The target is a HypC/HybG/HupF family hydrogenase formation chaperone from a Geodermatophilaceae bacterium.

Target sequence: MCLTVPGQILGLAPDSLGQVALVDVIGVSRRVNVGTLDDEQQVGPGDWILIHMGCALAKIDETEATRLLGSLTPGSHPGSSADPR

Starting nanobody, numbered sequentially along the chain: QVQLVESGGGLVQPGGSLRLSCVDSRSISSYSAMNWYRQAPGKERELVAALFSNGITDYADSVKGRFTISRDNAKNTVYLQMRDLKPEDTAVYYCNLYLSGSNRRAPWGQGTQVTVSS

Every structure and effect described here comes from computational prediction, not measurement.

Problem 1. Hypothetically, would Asp58Ser/Asn103Phe make this nanobody worse or better at binding?

Solution. Far worse, by prediction, with no reliable docking. The mutations remove CDR2 Asp58's salt bridge to target Arg31 and CDR3 Asn103's hydrogen bond to the target's Gln42 backbone. Either loss could matter.

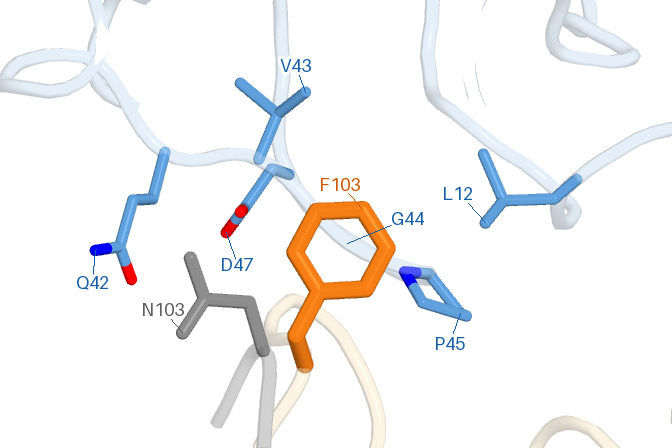
Asn103Phe overlaid on the earlier pose, with the old side chain gray, the new orange, and target residues including Gln42 blue. Each close-up shows one of several predicted models, with close polar atoms joined by dashes; the text follows the consensus of the predictions, so the two can differ.

Problem 2. Would swapping the current lead for Ser32Thr/Phe52Trp improve our hit?

Solution. No, a large predicted setback, leaving placement uncertain. CDR1 Ser32 only grazes the target, but CDR2 Phe52 rests against target Leu10, Gly11, Leu12 and Leu22, where tryptophan may be too bulky.

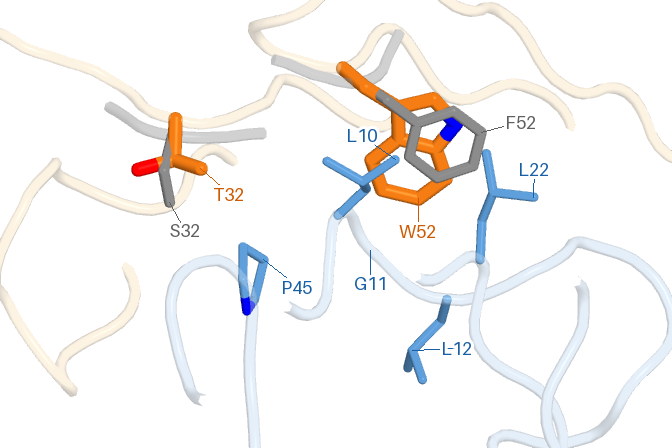
Ser32Thr/Phe52Trp overlaid on the earlier pose, with target Leu10, Leu12, Leu22 and Pro45.

Problem 3. Is Asn54Arg/Asn103His neutral for binding?

Solution. No, it is predicted to be highly detrimental, and no dependable complex emerges. Both asparagines make hydrogen bonds, CDR2 Asn54 to target Ser29 and Asn103 to target Gln42, which larger replacements may not reproduce.

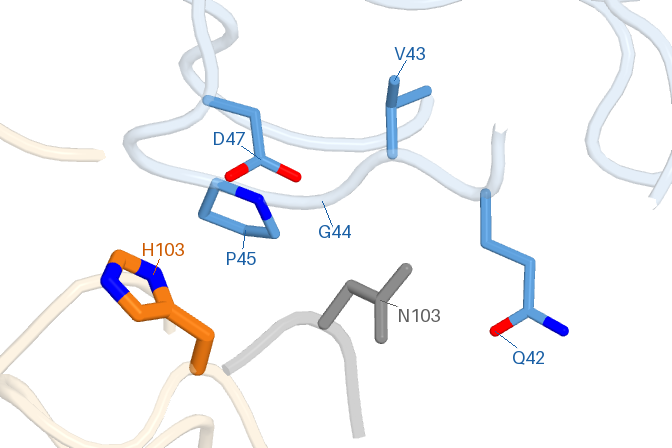
Asn103His overlaid on the earlier pose, with target Gln42 and Pro45.

Problem 4. Classify Ser53Arg/Ile56Leu as affinity-enhancing, affinity-reducing or neutral.

Solution. Affinity-enhancing, by prediction; it becomes the current lead. In CDR2, Ser53 only brushes target Leu10, whereas Arg53 forms a backbone-to-backbone hydrogen bond with it and lies against target Leu10, Pro45 and Gly46. Leu56 touches target Leu22 more lightly than isoleucine does, and binder Ala50 gains contact with target Pro14. Arginine's long side chain plausibly adds useful packing, though neither mutation is tested alone.

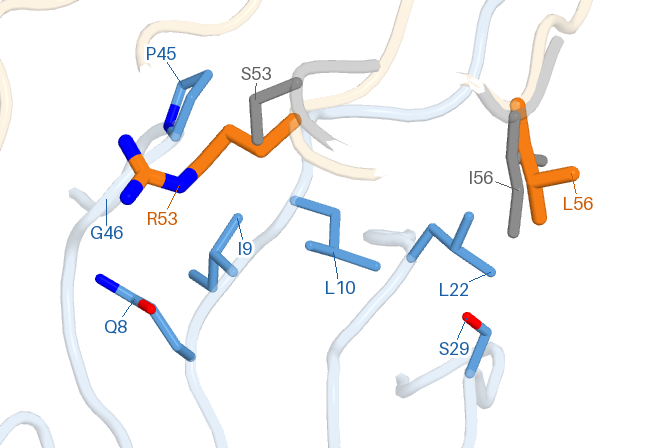
Ser53Arg/Ile56Leu with target Leu10, Leu22, Pro45 and Gly46.

Problem 5. Does Asn54Ser/Gly101Glu bring about stronger binding than the current lead's?

Solution. No, predicted binding weakens sharply, without a trustworthy pose. Serine may be too short to keep Asn54's contacts with target Leu10 and Ser29, while CDR3 Glu101 could be repelled by target Asp47.

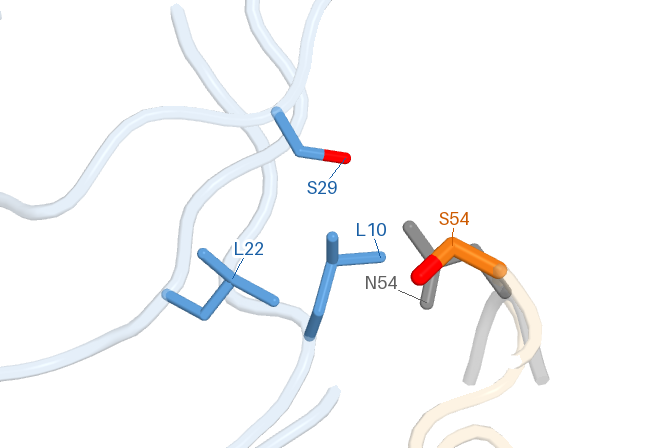
Asn54Ser overlaid on the earlier pose, with target Leu10 and Ser29.

Problem 6. Hypothetically, would Arg53Ser/Leu56Arg make binding worse or better?

Solution. Far worse in the model, which cannot place the nanobody reliably. Serine presumably gives up Arg53's packing, and Arg56 brings a charge beside hydrophobic target Leu22.

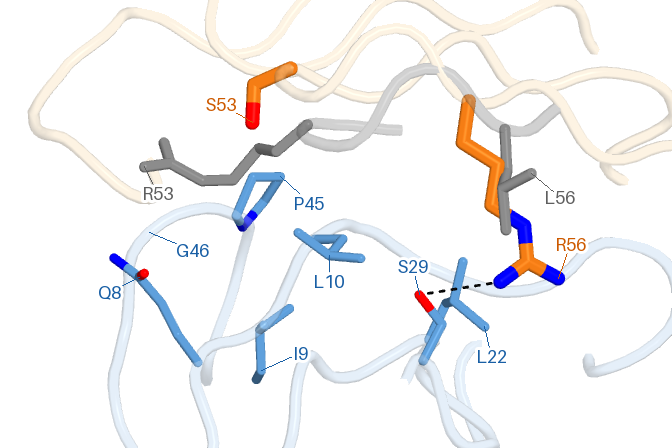
Arg53Ser/Leu56Arg with target Leu10, Leu22 and Pro45.

Problem 7. Would swapping the current lead for Gly101Leu/Ser102Asp improve our hit?

Solution. Yes, a predicted improvement, and both mutations carry forward. The old CDR3 residues skim target Asp47, and the new ones make no lasting contact. However, binder Asn103 now nestles against target Gly46 and hydrogen-bonds to its backbone, while Ala50's contact with target Pro14 fades. The benefit may come indirectly, from reshaping the loop.

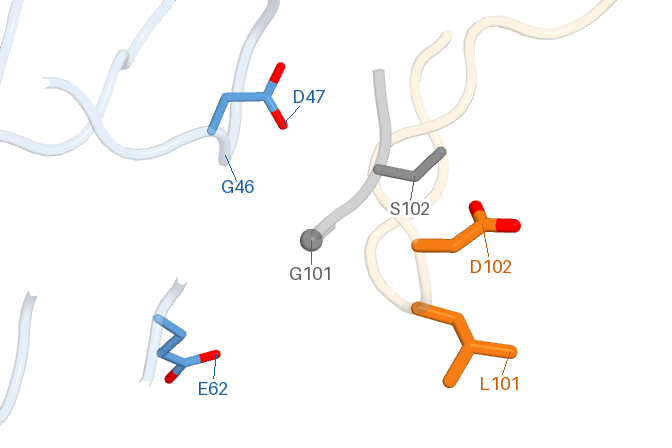
Gly101Leu/Ser102Asp with target Gly46, Asp47 and Glu62.

Problem 8. Is Arg53Asn/Asp58Glu neutral for binding?

Solution. No, the predicted harm is large. Asn53 keeps none of arginine's contacts, and binder Asn103 shifts its hydrogen bond from target Gly46 to Asp47. Glu58 retains target Pro14 and adds Leu22 and an Arg31 salt bridge, evidently without compensating.

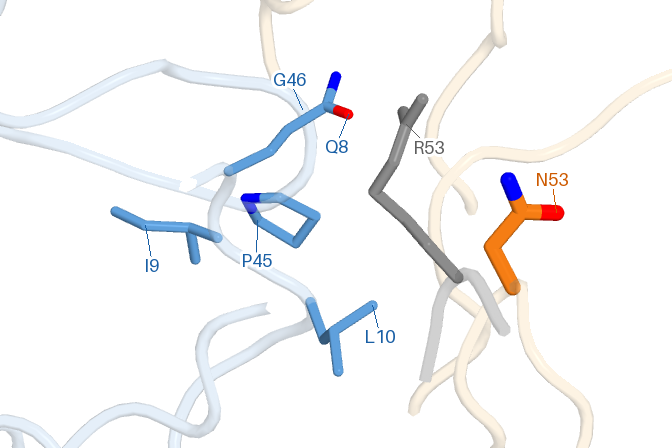
Arg53Asn with target Leu10, Pro45 and Gly46.

Problem 9. Classify Tyr98His/Leu99Pro as affinity-enhancing, affinity-reducing or neutral.

Solution. Affinity-reducing, by prediction. In CDR3, His98 preserves tyrosine's contact with target Pro45, which Pro99 newly grazes. But binder Asn103 loses target Gly46, and binder Arg104 approaches the like-charged target Lys59. Proline may distort the loop.

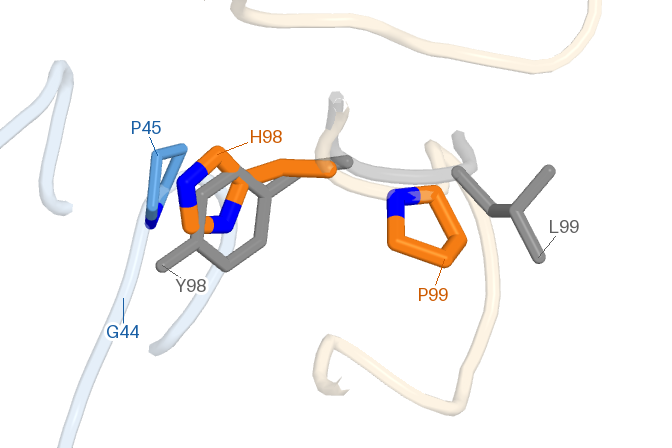
Tyr98His/Leu99Pro with target Gly44 and Pro45.

Problem 10. Does Leu56Ile/Ser100Gly bring about stronger binding than the current lead's?

Solution. No, modelled binding falls steeply and the pose becomes uncertain. Ile56 docks in the starting design, and Ser100 has no persistent target contact, so contacts do not explain this. Glycine might loosen CDR3.

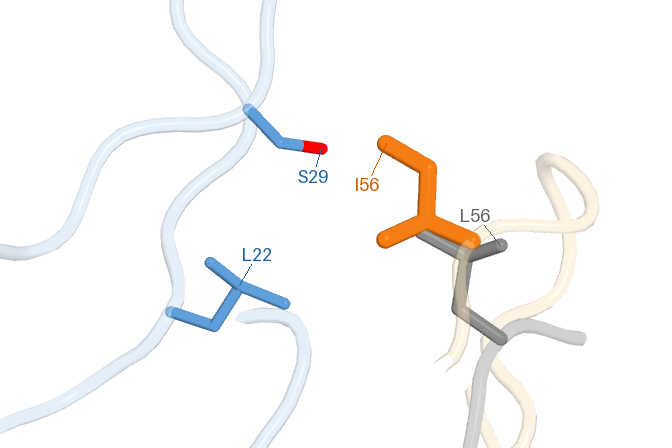
Leu56Ile with target Leu22 and Ser29.

Problem 11. Hypothetically, would Ala50Tyr/Arg53Lys make binding worse or better?

Solution. Far worse, as computed, with no credible docking. CDR2 Ala50 sits close to target Leu12 and Pro14, where tyrosine may not fit. Lysine keeps Arg53's charge but lacks its flat guanidinium group.

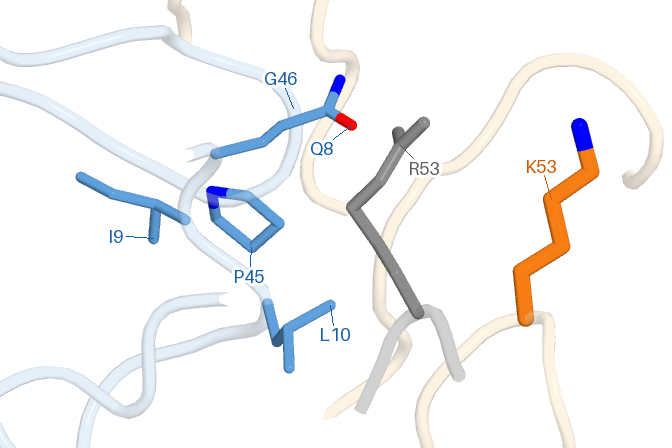
Arg53Lys overlaid on the earlier pose, with target Leu10, Pro45 and Gly46.

Problem 12. Would swapping the current lead for Ala33Arg/Tyr59Ile improve our hit?

Solution. No, a major predicted setback that leaves the orientation unresolved. CDR1 Ala33 lies against target Pro45, probably with little room for arginine. CDR2 Tyr59 only brushes target Pro14 and Asp15.

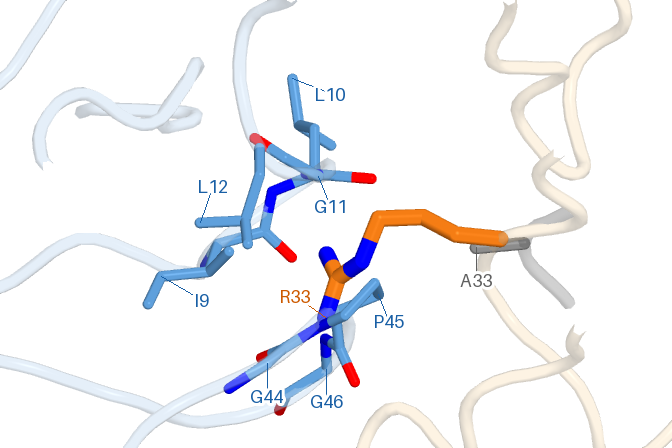
Ala33Arg overlaid on the earlier pose, with target Leu10, Leu12 and Pro45.

Problem 13. Is Arg53Lys/Asp58Ala neutral for binding?

Solution. No, it is expected to be very detrimental, yielding no reliable complex. Alanine shortens the side chain meeting target Pro14. A second failure with Lys53 hints that positive charge alone cannot replace arginine.

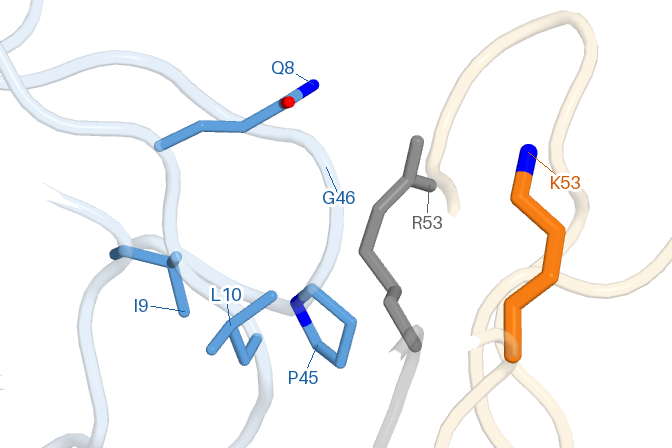
Arg53Lys overlaid on the earlier pose, with target Leu10, Pro45 and Gly46.

Problem 14. Classify Leu56Phe/Tyr59His as affinity-enhancing, affinity-reducing or neutral.

Solution. Strongly affinity-reducing, by prediction. Phe56 loses leucine's light contact with target Leu22 and Ser29, and His59 grazes only target Pro14. The nanobody shifts and its Asn103 leaves target Gly46, perhaps because the new rings fit poorly.

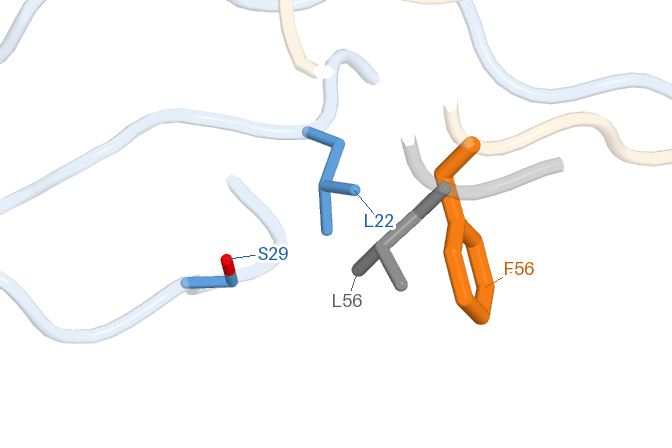
Leu56Phe with target Leu22 and Ser29.

Problem 15. Does Ala50Thr/Asn54Tyr bring about stronger binding than the current lead's?

Solution. No, computed binding is much weaker, with no settled placement. Both side chains grow, possibly crowding target Leu12 and Pro14 at binder position 50, and target Leu10 at position 54.

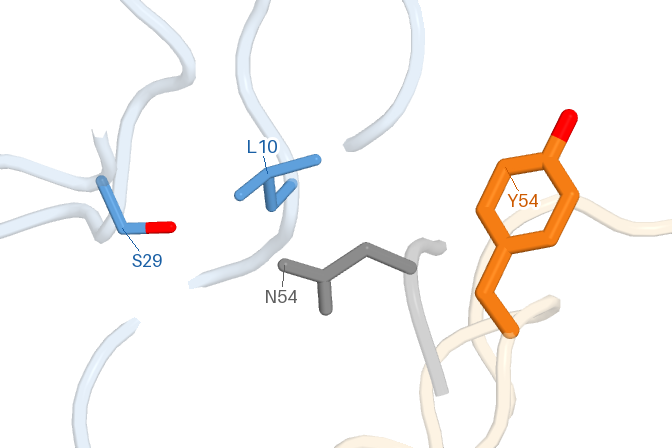
Asn54Tyr overlaid on the earlier pose, with target Leu10 and Ser29.

Problem 16. Hypothetically, would Asn54Asp/Asp102Ser make binding worse or better?

Solution. Far worse, by prediction, and docking is unreliable. Aspartate keeps asparagine's size but puts a charge against target Leu10. Ser102 undoes half of step 7, possibly disturbing CDR3.

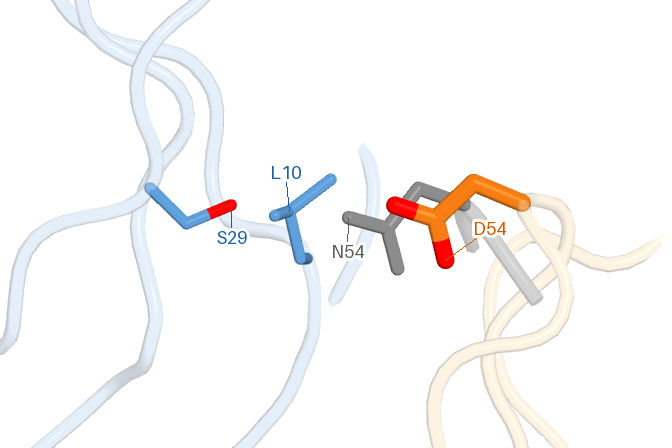
Asn54Asp overlaid on the earlier pose, with target Leu10 and Ser29.

Problem 17. Would swapping the current lead for Asn54Asp/Asp58Glu improve our hit?

Solution. No, a severe predicted setback, without a convincing pose. Glu58 still allows docking against target Pro14 in step 8, so suspicion falls on Asp54, whose charge may be poorly suited to target Leu10.

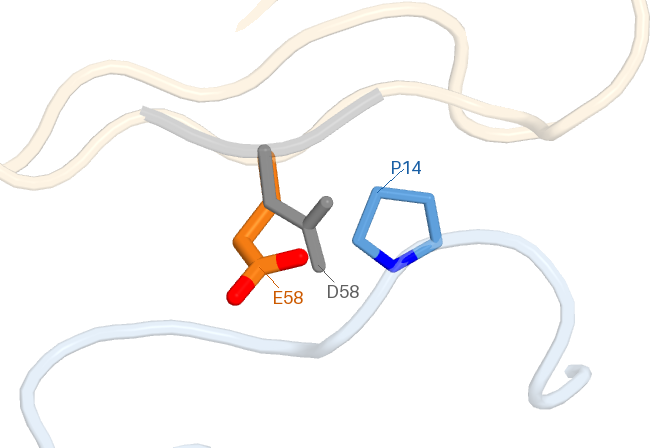
Asp58Glu overlaid on the earlier pose, with target Pro14.

Problem 18. Is Arg53Trp/Asp58Met neutral for binding?

Solution. No, the model finds it highly detrimental and cannot settle on a pose. Rigid tryptophan may not follow arginine's path along target Leu10, Pro45 and Gly46, and methionine removes the acidic group beside target Pro14.

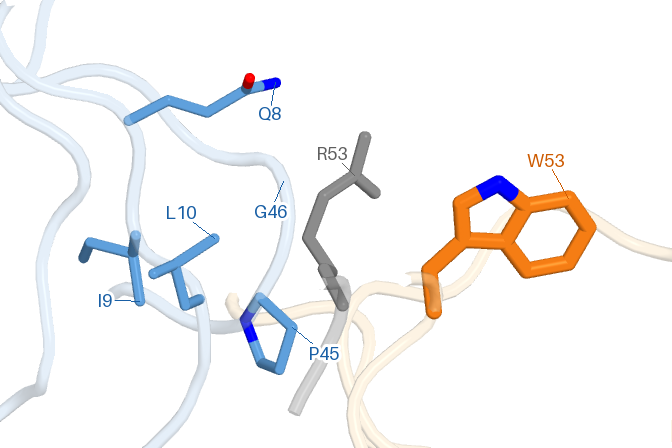
Arg53Trp overlaid on the earlier pose, with target Leu10, Pro45 and Gly46.

The best design is that of step 7, carrying Ser53Arg/Ile56Leu/Gly101Leu/Ser102Asp. It is predicted to bind far better than the starting nanobody, with moderate confidence in its interface.

Final sequence: QVQLVESGGGLVQPGGSLRLSCVDSRSISSYSAMNWYRQAPGKERELVAALFRNGLTDYADSVKGRFTISRDNAKNTVYLQMRDLKPEDTAVYYCNLYLSLDNRRAPWGQGTQVTVSS

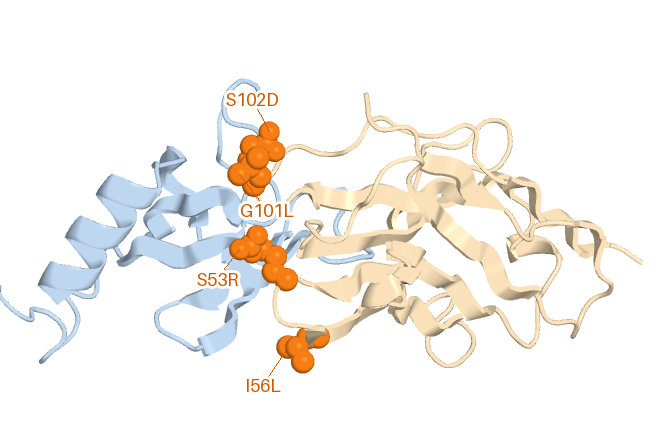
The final complex, target pale blue and binder pale orange, with mutated side chains as orange spheres.

The predictions favor a binder that covers two largely nonpolar target patches and hydrogen-bonds to exposed backbone. Around target Leu10, Leu12, Pro14 and Leu22, they favor hydrophobic Phe52 and framework Leu47, neutral Asn54, short acidic Asp58, small Ala50 and aliphatic Leu56. Framework Asp61 adds a backbone hydrogen bond to target Asp15, despite their like charges. Around target Pro45 and Gly46, they favor small Ala33, aromatic Tyr98 and the Asn103 amide, apparently helped by Leu101 and Asp102. Long, flexible Arg53 spans both patches.

Because mutations come in pairs, individual preferences remain inferences. The predictions argue against replacing Arg53 or Asn54, enlarging binder positions 33, 50 or 52, putting charge or a ring at 56, and making CDR3 changes that draw Asn103 away from target Gly46.